# Fitting a helical minibinder to a VbhA antitoxin

The target, an antitoxin VbhA domain-containing protein from Alphaproteobacteria: MAKKPAIGDTLKDEALKKLIRETVASAGALSPDDIPHTVKQRIREQAAGDLDVDAYIREAIKSRNKR

The starting design, a minibinder of 94 residues: SLDEVEAKLRRLLAEGEAIERSGEVSKRDIRRVKSLKRRLKGVVAEAERLARANRNGSGAIQRRIRYVGDLVGEVAFSLQLLLIKLEIAVAAMN

Computed backbone of the complex, before any changes:
């Protein structure tokens, strides 16, 4: 039986961007301020190094608007 | 109502947590989480309609709208993270 990936494992950049993109889309966020601080901290925990979470959120919002 | 939206959001969160706790990894679990995300989309649309209808409401109503919006963000993130983890795990089985 395969086990779920451990919560402590970080996500690769593509998976991290997908996580942020889909969270933004599902939440209907229009700016980084629409994402709760607790969610931003949980996003940061998925990254291997320091992450500018707001920059990633802004990029996800831009990508949604172009589609 | 906002109370009904909150209850729906909390049920979605609880259902996602139950899937995560089961420890199972299967394509069925992926389908279950995708179903929860579809339900969330409907609840978010309901929440957005209520927010628009109450944009000039009392301070208490505005605080409730913000709380519900924050809860939407929490549920959306939790379900998407669960989905990604399940997809990685199922792919590793193959």
């Amino acid at each position: 039986m395969a086990k779920k990936p451990a919560i402590g494992d970080t996500l690769k950049d593509e998976a991290l961007k997908k996580l942020i993109r889909e969270t933004v889309a599902s939440a209907g966020a229009l700016s980084p301020d629409d994402i709760p601080h607790t969610v931003k901290q949980r996003i940061r925990e998925q990254a291997a190094g320091d992450l500018d979470v707001d920059a990633y959120i802004r990029e996800a919002i831009k990508s949604r608007n172009k589609r | 109502s906002l109370d009904e939206v909150e209850a729906k959001l909390r049920r979605l969160l609880a259902e996602g947590e139950a899937i995560e706790r089961s420890g199972e990894v299967s394509k069925r679990d992926i389908r279950r989480v995708k179903s929860l995300k579809r339900r969330l989309k409907g609840v978010v649309a309901e929440a957005e309609r209520l927010a628009r209808a109450n944009r000039n409401g009392s301070g208490a109503i505005q605080r409730r709208i913000r709380y519900v919006g924050d809860l939407v963000g929490e549920v959306a993130f939790s379900l998407q993270l669960l989905l990604i983890k399940l997809e990685i795990a199922v792919a590793a089985m193959n």

The site on the target is largely helical. Its nonpolar patch includes Leu19, Val39 and Ile43, with charged Lys18, Glu22 and Arg42 around it and loop residues such as Pro36 nearby. The binder meets this surface mainly through helix 3.

All structures and binding outcomes here come from computation, not from measurement. Each mutant is made from, and compared with, the best design so far, called the template.

## The face of helix 3 and the end of helix 1

What does F77H, in the middle of the binder's helix 3, do? It is predicted to weaken binding. Phe77 lies against the target's Leu19, Thr23, Val39, Arg42 and Ile43, whereas His77 meets the target's Leu11, with the binder docked differently. A smaller, more polar ring probably suits this greasy patch less well.

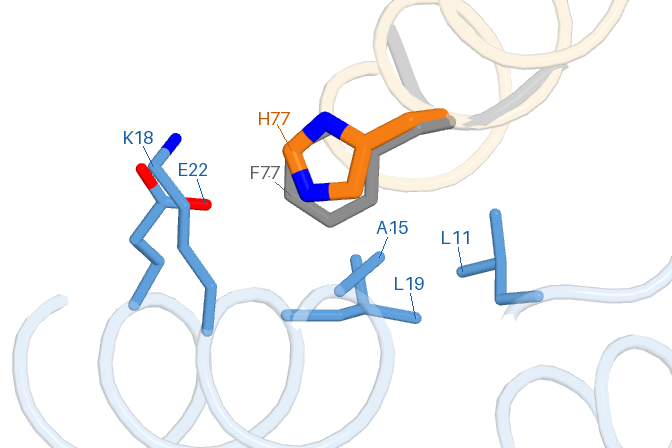
F77H, with the old binder laid onto the new pose, showing the old side chain in gray, the new one in orange and target residues Leu11, Ala15, Lys18, Leu19 and Glu22 in blue. In every panel, a dashed line is a polar contact in that particular model; only those that persist from model to model count as bonds in the text.

How does E87W, farther along the same helix, fare? This mutant underperforms badly in silico. Glu87 forms a salt bridge with the target's Lys18, and with tryptophan there the binder cannot be placed reliably. The lost charge, the added bulk or both may be responsible.

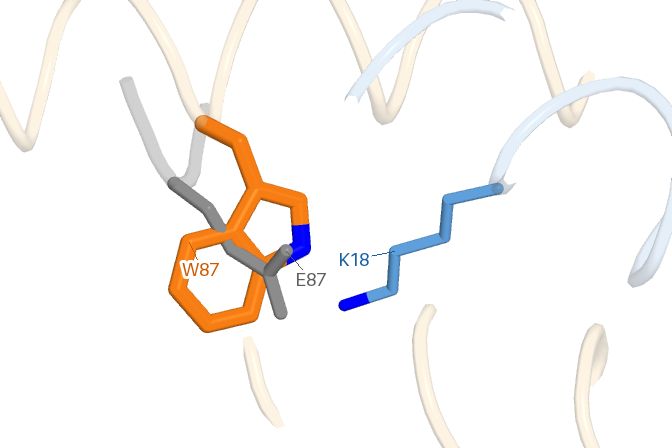
E87W beside target Lys18, with the mutant laid onto the earlier design's pose.

What follows from A76W, also on helix 3? Predicted binding weakens. Ala76 rests against the target's Ser26, while the mutant has no dependable docking arrangement. The helices may approach too closely here to admit a large ring.

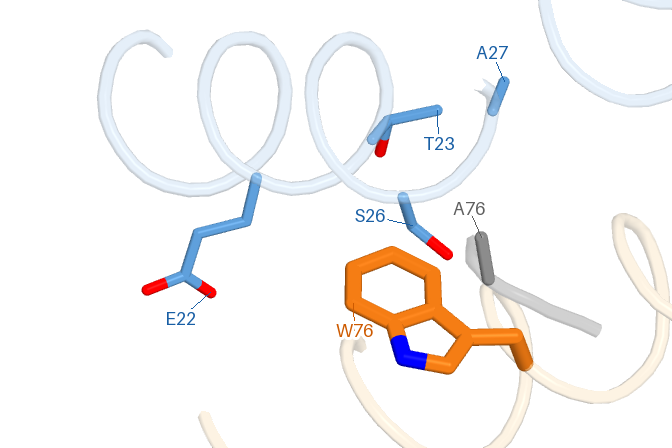
A76W with target Glu22, Thr23, Ser26 and Ala27.

Does R21S, on the binder's helix 1, make a difference? Predicted binding is essentially unchanged, and the template stays. Arg21 only grazes the target's Lys4 and Ser21 makes no lasting contact, so there seems to be little at stake.

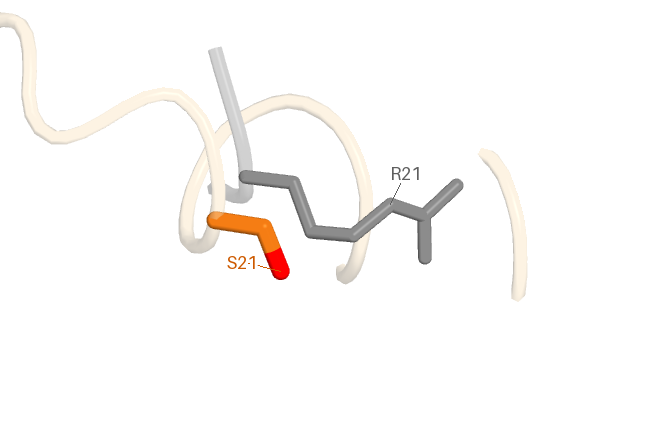
R21S, with no target residue close enough to be drawn.

What happens when F77Y adds a hydroxyl to the binder's ring? The mutant outperforms the starting design in silico and becomes the template. Tyr77 keeps the packing against the target's Leu19, Val39, Arg42 and Ile43, though not Thr23, and adds a hydrogen bond to the Arg42 backbone. The binder's Ser78 loses its own hydrogen bond to that arginine. Tyrosine plausibly suits the spot because it supplies a polar tip while retaining a full nonpolar ring.

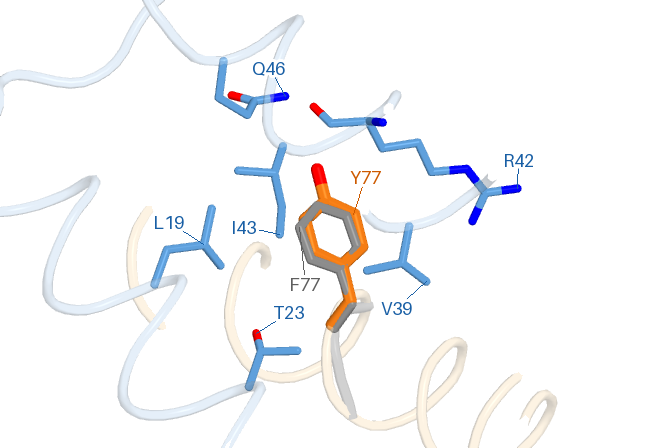
F77Y among target Leu19, Thr23, Val39, Arg42, Ile43 and Gln46.

How do G73I, E74V and A76T act together on helix 3? They are predicted to weaken binding. Where Gly73 made only faint contact, Ile73 presses on the target's Ala27, Pro36 and Val39. Thr76 gains a hydrogen bond to target Ser26 but lacks alanine's packing on Thr23 and Ala27. Val74 merely brushes target Val39, giving up glutamate's bonds to Thr38 and Arg42. Elsewhere, binder Val72 leaves target Ala27 and binder Glu87 loses its salt bridge. No single mutation can be blamed, but new contacts evidently need not repay lost ones.

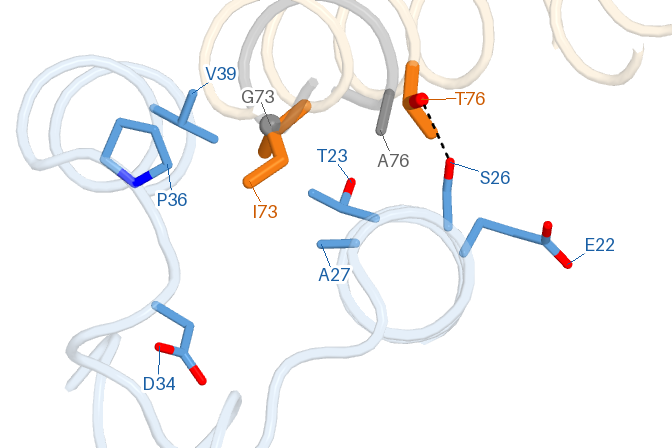
G73I and A76T with target Thr23, Ser26, Ala27, Pro36 and Val39.

## The far end of helix 3

What is the effect of I84W? It is predicted to weaken binding sharply. The binder's Ile84 nestles against the target's Lys18 and Leu19, and with Trp84 no convincing complex emerges. A compact aliphatic group suits leucine and the hydrocarbon stem of lysine, while an indole may be too broad for the space.

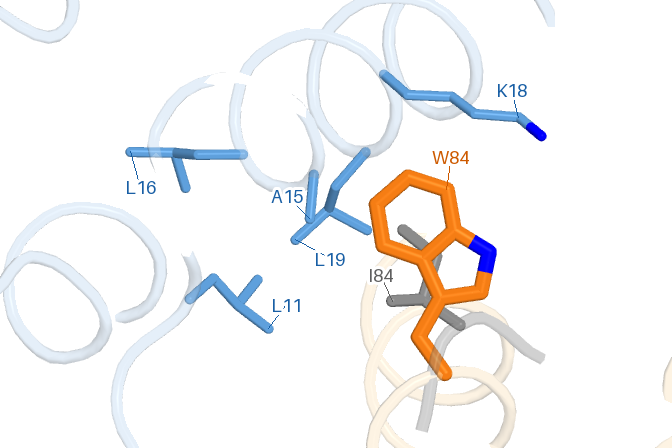
I84W with target Leu11, Ala15, Leu16, Lys18 and Leu19.

And E87H, one turn along? It underperforms the template in silico by a wide margin. The binder's placement becomes uncertain, and histidine, mostly uncharged at neutral pH, is unlikely to replace glutamate as a partner for the target's Lys18.

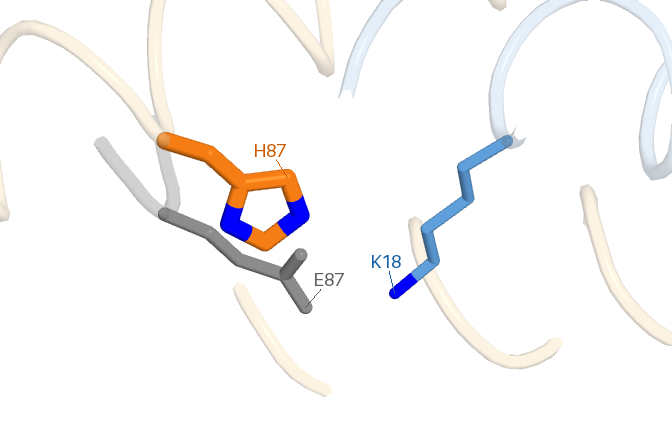
E87H near target Lys18, with the mutant overlaid on the earlier design's pose.

What comes of trading a charge for a hydrocarbon with K85I? Predicted binding is much weaker. Lys85 only skims the target's Gln46, but Ile85 lies against the target's Lys18, Leu19 and Glu22 in a different binding arrangement. A new nonpolar spot may encourage the helix to present another face, displacing the original fit.

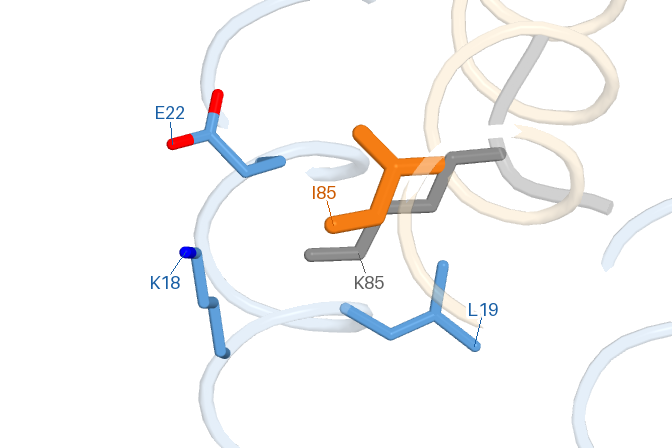
K85I with target Lys18, Leu19 and Glu22, the old binder laid onto the new pose.

How does E87Y compare with the template? It underperforms severely in silico. The binder finds no settled position, and although tyrosine can form hydrogen bonds, it lacks the negative charge that Glu87 offers the target's Lys18.

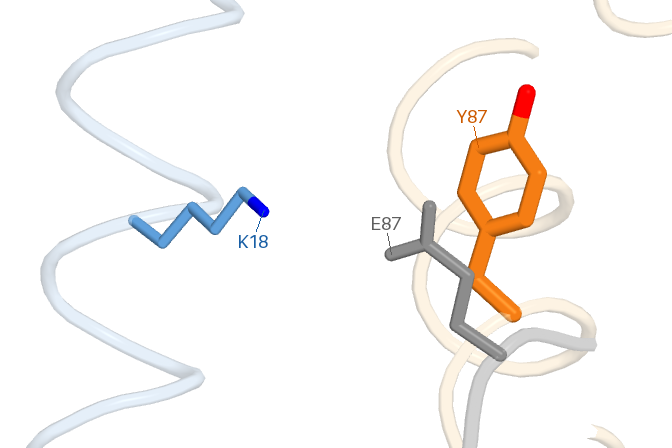
E87Y and target Lys18, with the mutant placed on the earlier design's pose.

What if I84Y, A89I and A92F enlarge three binder side chains at once? The combination is predicted to weaken binding. Tyr84 meets the target's Leu11 and Ala15 instead of Lys18 and Leu19. Where the alanines contributed little, Ile89 reaches target Pro5, Ala6 and Ile7, and Phe92 reaches target Lys4 and Pro5. Binder Glu48 and Val72 also gain contacts around target Leu30. However, the Glu87 salt bridge disappears, along with packing on target Ser26 and Ala27. The wider footprint may come at the expense of the central fit, though the mutations cannot be judged separately.

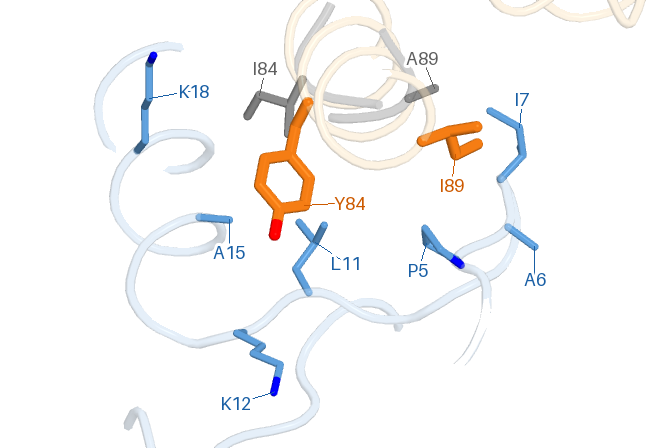
I84Y and A89I with target Pro5, Ala6, Ile7, Leu11, Ala15 and Lys18.

## Helix 2 alongside helix 3

What results from E48K on helix 2, combined with Y77P and K85R on helix 3? Predicted binding weakens drastically. No trustworthy complex is modelled. In the template, Glu48 and Lys85 lie just within reach of the target's Gly28 and Gln46, respectively, whereas Tyr77 is central. Proline is the natural suspect, since it removes the ring and disrupts helical hydrogen bonding, but this mutant does not isolate it.

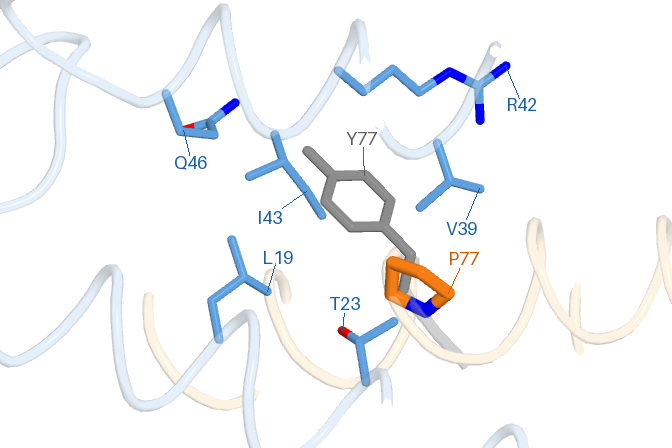
Y77P with target Leu19, Val39, Arg42 and Ile43, the mutant laid onto the earlier design's pose.

What about E48D alone? It performs on a par with the template in silico and is not carried forward. The shorter Asp48 keeps the charge and loses a fleeting contact with the target's Gly28, which apparently matters little.

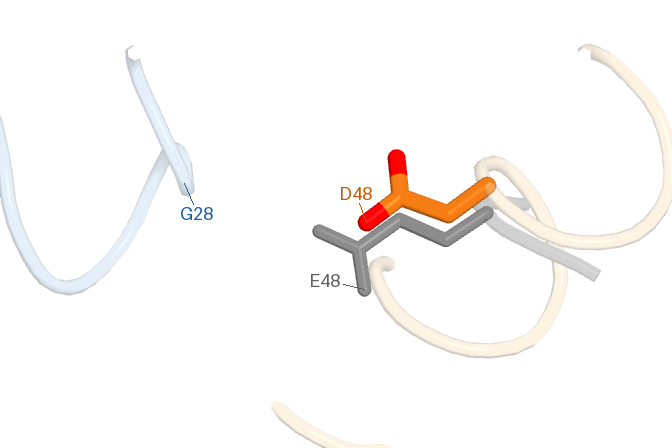
E48D with target Gly28.

How does the binder respond to V25E in a loop, K37H on helix 2 and E74Y on helix 3? The mutant underperforms heavily in silico. In the template, Val25 has no persistent contact, Lys37 lightly touches the target's Glu22 and Ser26, and Glu74 engages the target's Thr38, Val39 and Arg42. The mutant cannot be docked with any certainty, so the contacts do not reveal which change is responsible.

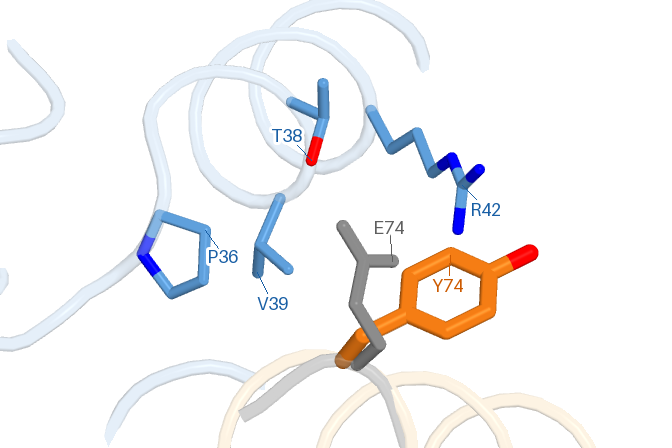
E74Y with target Pro36, Thr38, Val39 and Arg42, the mutant overlaid on the earlier design's pose.

## Along helix 3, from target Lys18 to Pro36

Where does I84F leave the design? Binding is predicted to weaken greatly. Ile84's fit against the target's Lys18 and Leu19 gives way to an ill-defined complex. Taken with the tryptophan and tyrosine mutants, this suggests that shape matters here as well as nonpolar character.

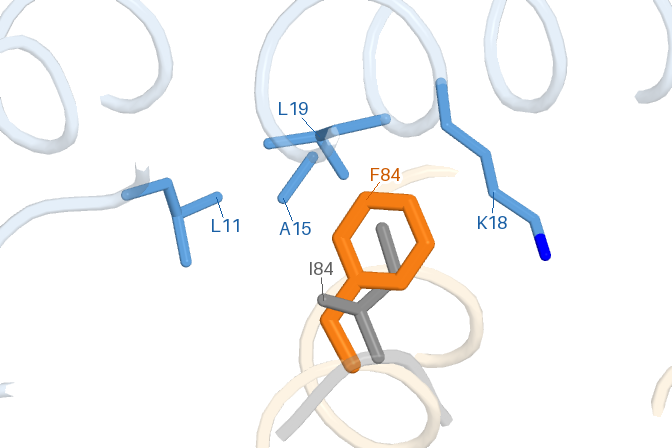
I84F with target Leu11, Ala15, Lys18 and Leu19, the mutant placed on the earlier design's pose.

What does E87D, an exchange of one acid for another, bring? A large drop in predicted binding. Asp87 is one methylene shorter and holds no stable contact with the target, so the salt bridge to its Lys18 is gone. The position appears to need reach as well as charge.

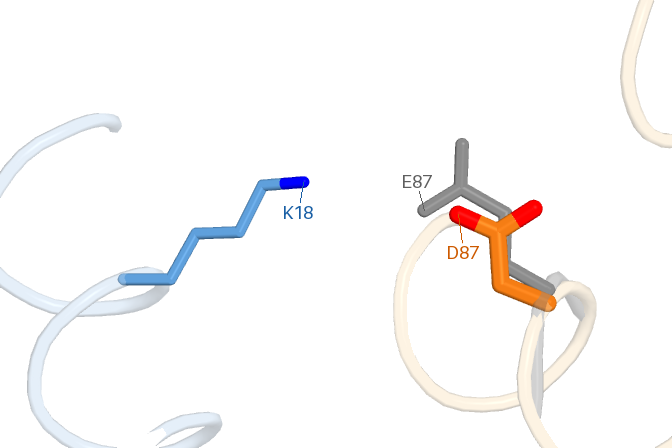
E87D with target Lys18.

Does R66S, earlier in helix 3, matter? It underperforms in silico. Neither Arg66 nor Ser66 touches the target consistently, so the contacts offer no explanation. Serine's lower tendency to form helices is one possibility.

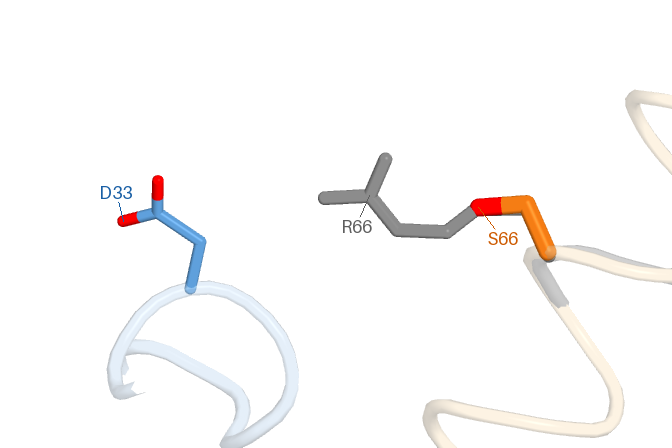
R66S with target Asp33.

How does Q80T turn out? It is predicted to strengthen binding and joins Tyr77 in the template. Both Gln80 and Thr80 lie against the target's Leu19 and Glu22, so no new partner accounts for the gain. The shorter, branched threonine may fit more snugly, or have less flexibility to lose on binding.

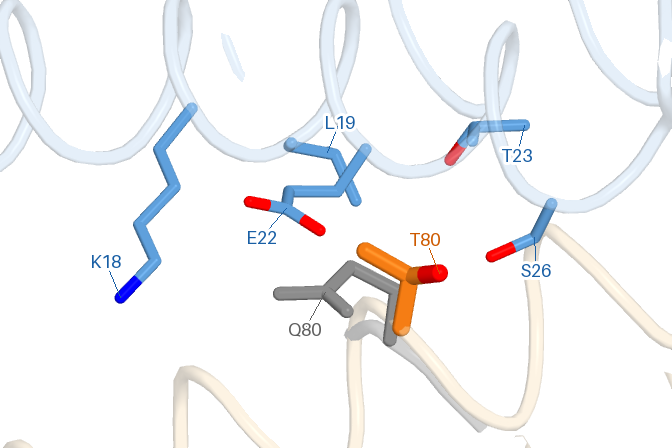
Q80T with target Lys18, Leu19, Glu22, Thr23 and Ser26.

What do V72I, G73A and E74Y do together? This mutant outperforms the template in silico, and all three mutations are kept. Ile72 retains valine's contact with the target's Ala27, and Ala73 settles on target Pro36, which glycine scarcely reached. Tyr74 lies against target Val39 and Arg42, giving up the salt bridge and the hydrogen bond to Thr38. Binder Tyr77 also gains a hydrogen bond to target Gln46. Better packing and a helix steadied by alanine are plausible causes, but the credit belongs to the set: E74Y also appears in a much poorer mutant with different companions.

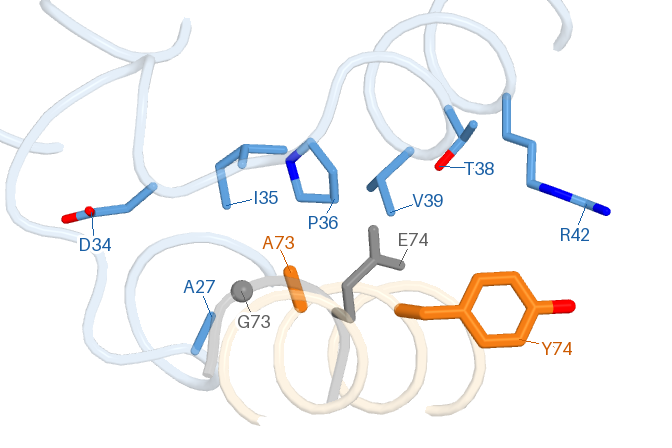
E74Y and G73A with target Ala27, Pro36, Thr38, Val39 and Arg42.

## The interface as a whole

The best design carries V72I, G73A, E74Y, F77Y and Q80T. It far outperforms the starting design in silico, and its interface is predicted with confidence.

Its sequence: SLDEVEAKLRRLLAEGEAIERSGEVSKRDIRRVKSLKRRLKGVVAEAERLARANRNGSGAIQRRIRYVGDLIAYVAYSLTLLLIKLEIAVAAMN

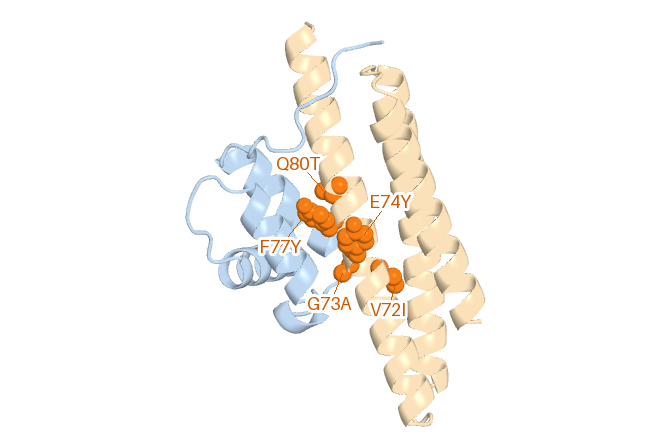
The whole final complex, with the target in pale blue, the binder in pale orange and side chains that differ from the start as orange spheres.

The predictions favor a helix that lays a mostly nonpolar stripe across the target's Leu19, Val39 and Ile43. At its center, binder position 77 does best with tyrosine, whose ring covers the patch while its hydroxyl finds a polar partner. Compact Thr80 and aliphatic Ile84 gather around target Leu19, as does Leu81, which is never varied. Position 87 calls for glutamate, apparently for both the charge and the length to pair with target Lys18.

Toward the target's Ser26, Ala27 and Pro36, the favored binder has small alanines at 73 and 76, with Ile72 and Tyr74 packing beside them, although 72 to 74 are supported only as a group. From helix 2, Lys37 adds a salt bridge to target Glu22 and a hydrogen bond to target Ser26.

The predictions argue against histidine and probably proline at binder position 77, bulky rings at 76 or 84, isoleucine at 85, serine at 66 and every tested replacement of Glu87. They also discourage extra contacts at the edges when these cost the central packing or the salt bridge to the target's Lys18.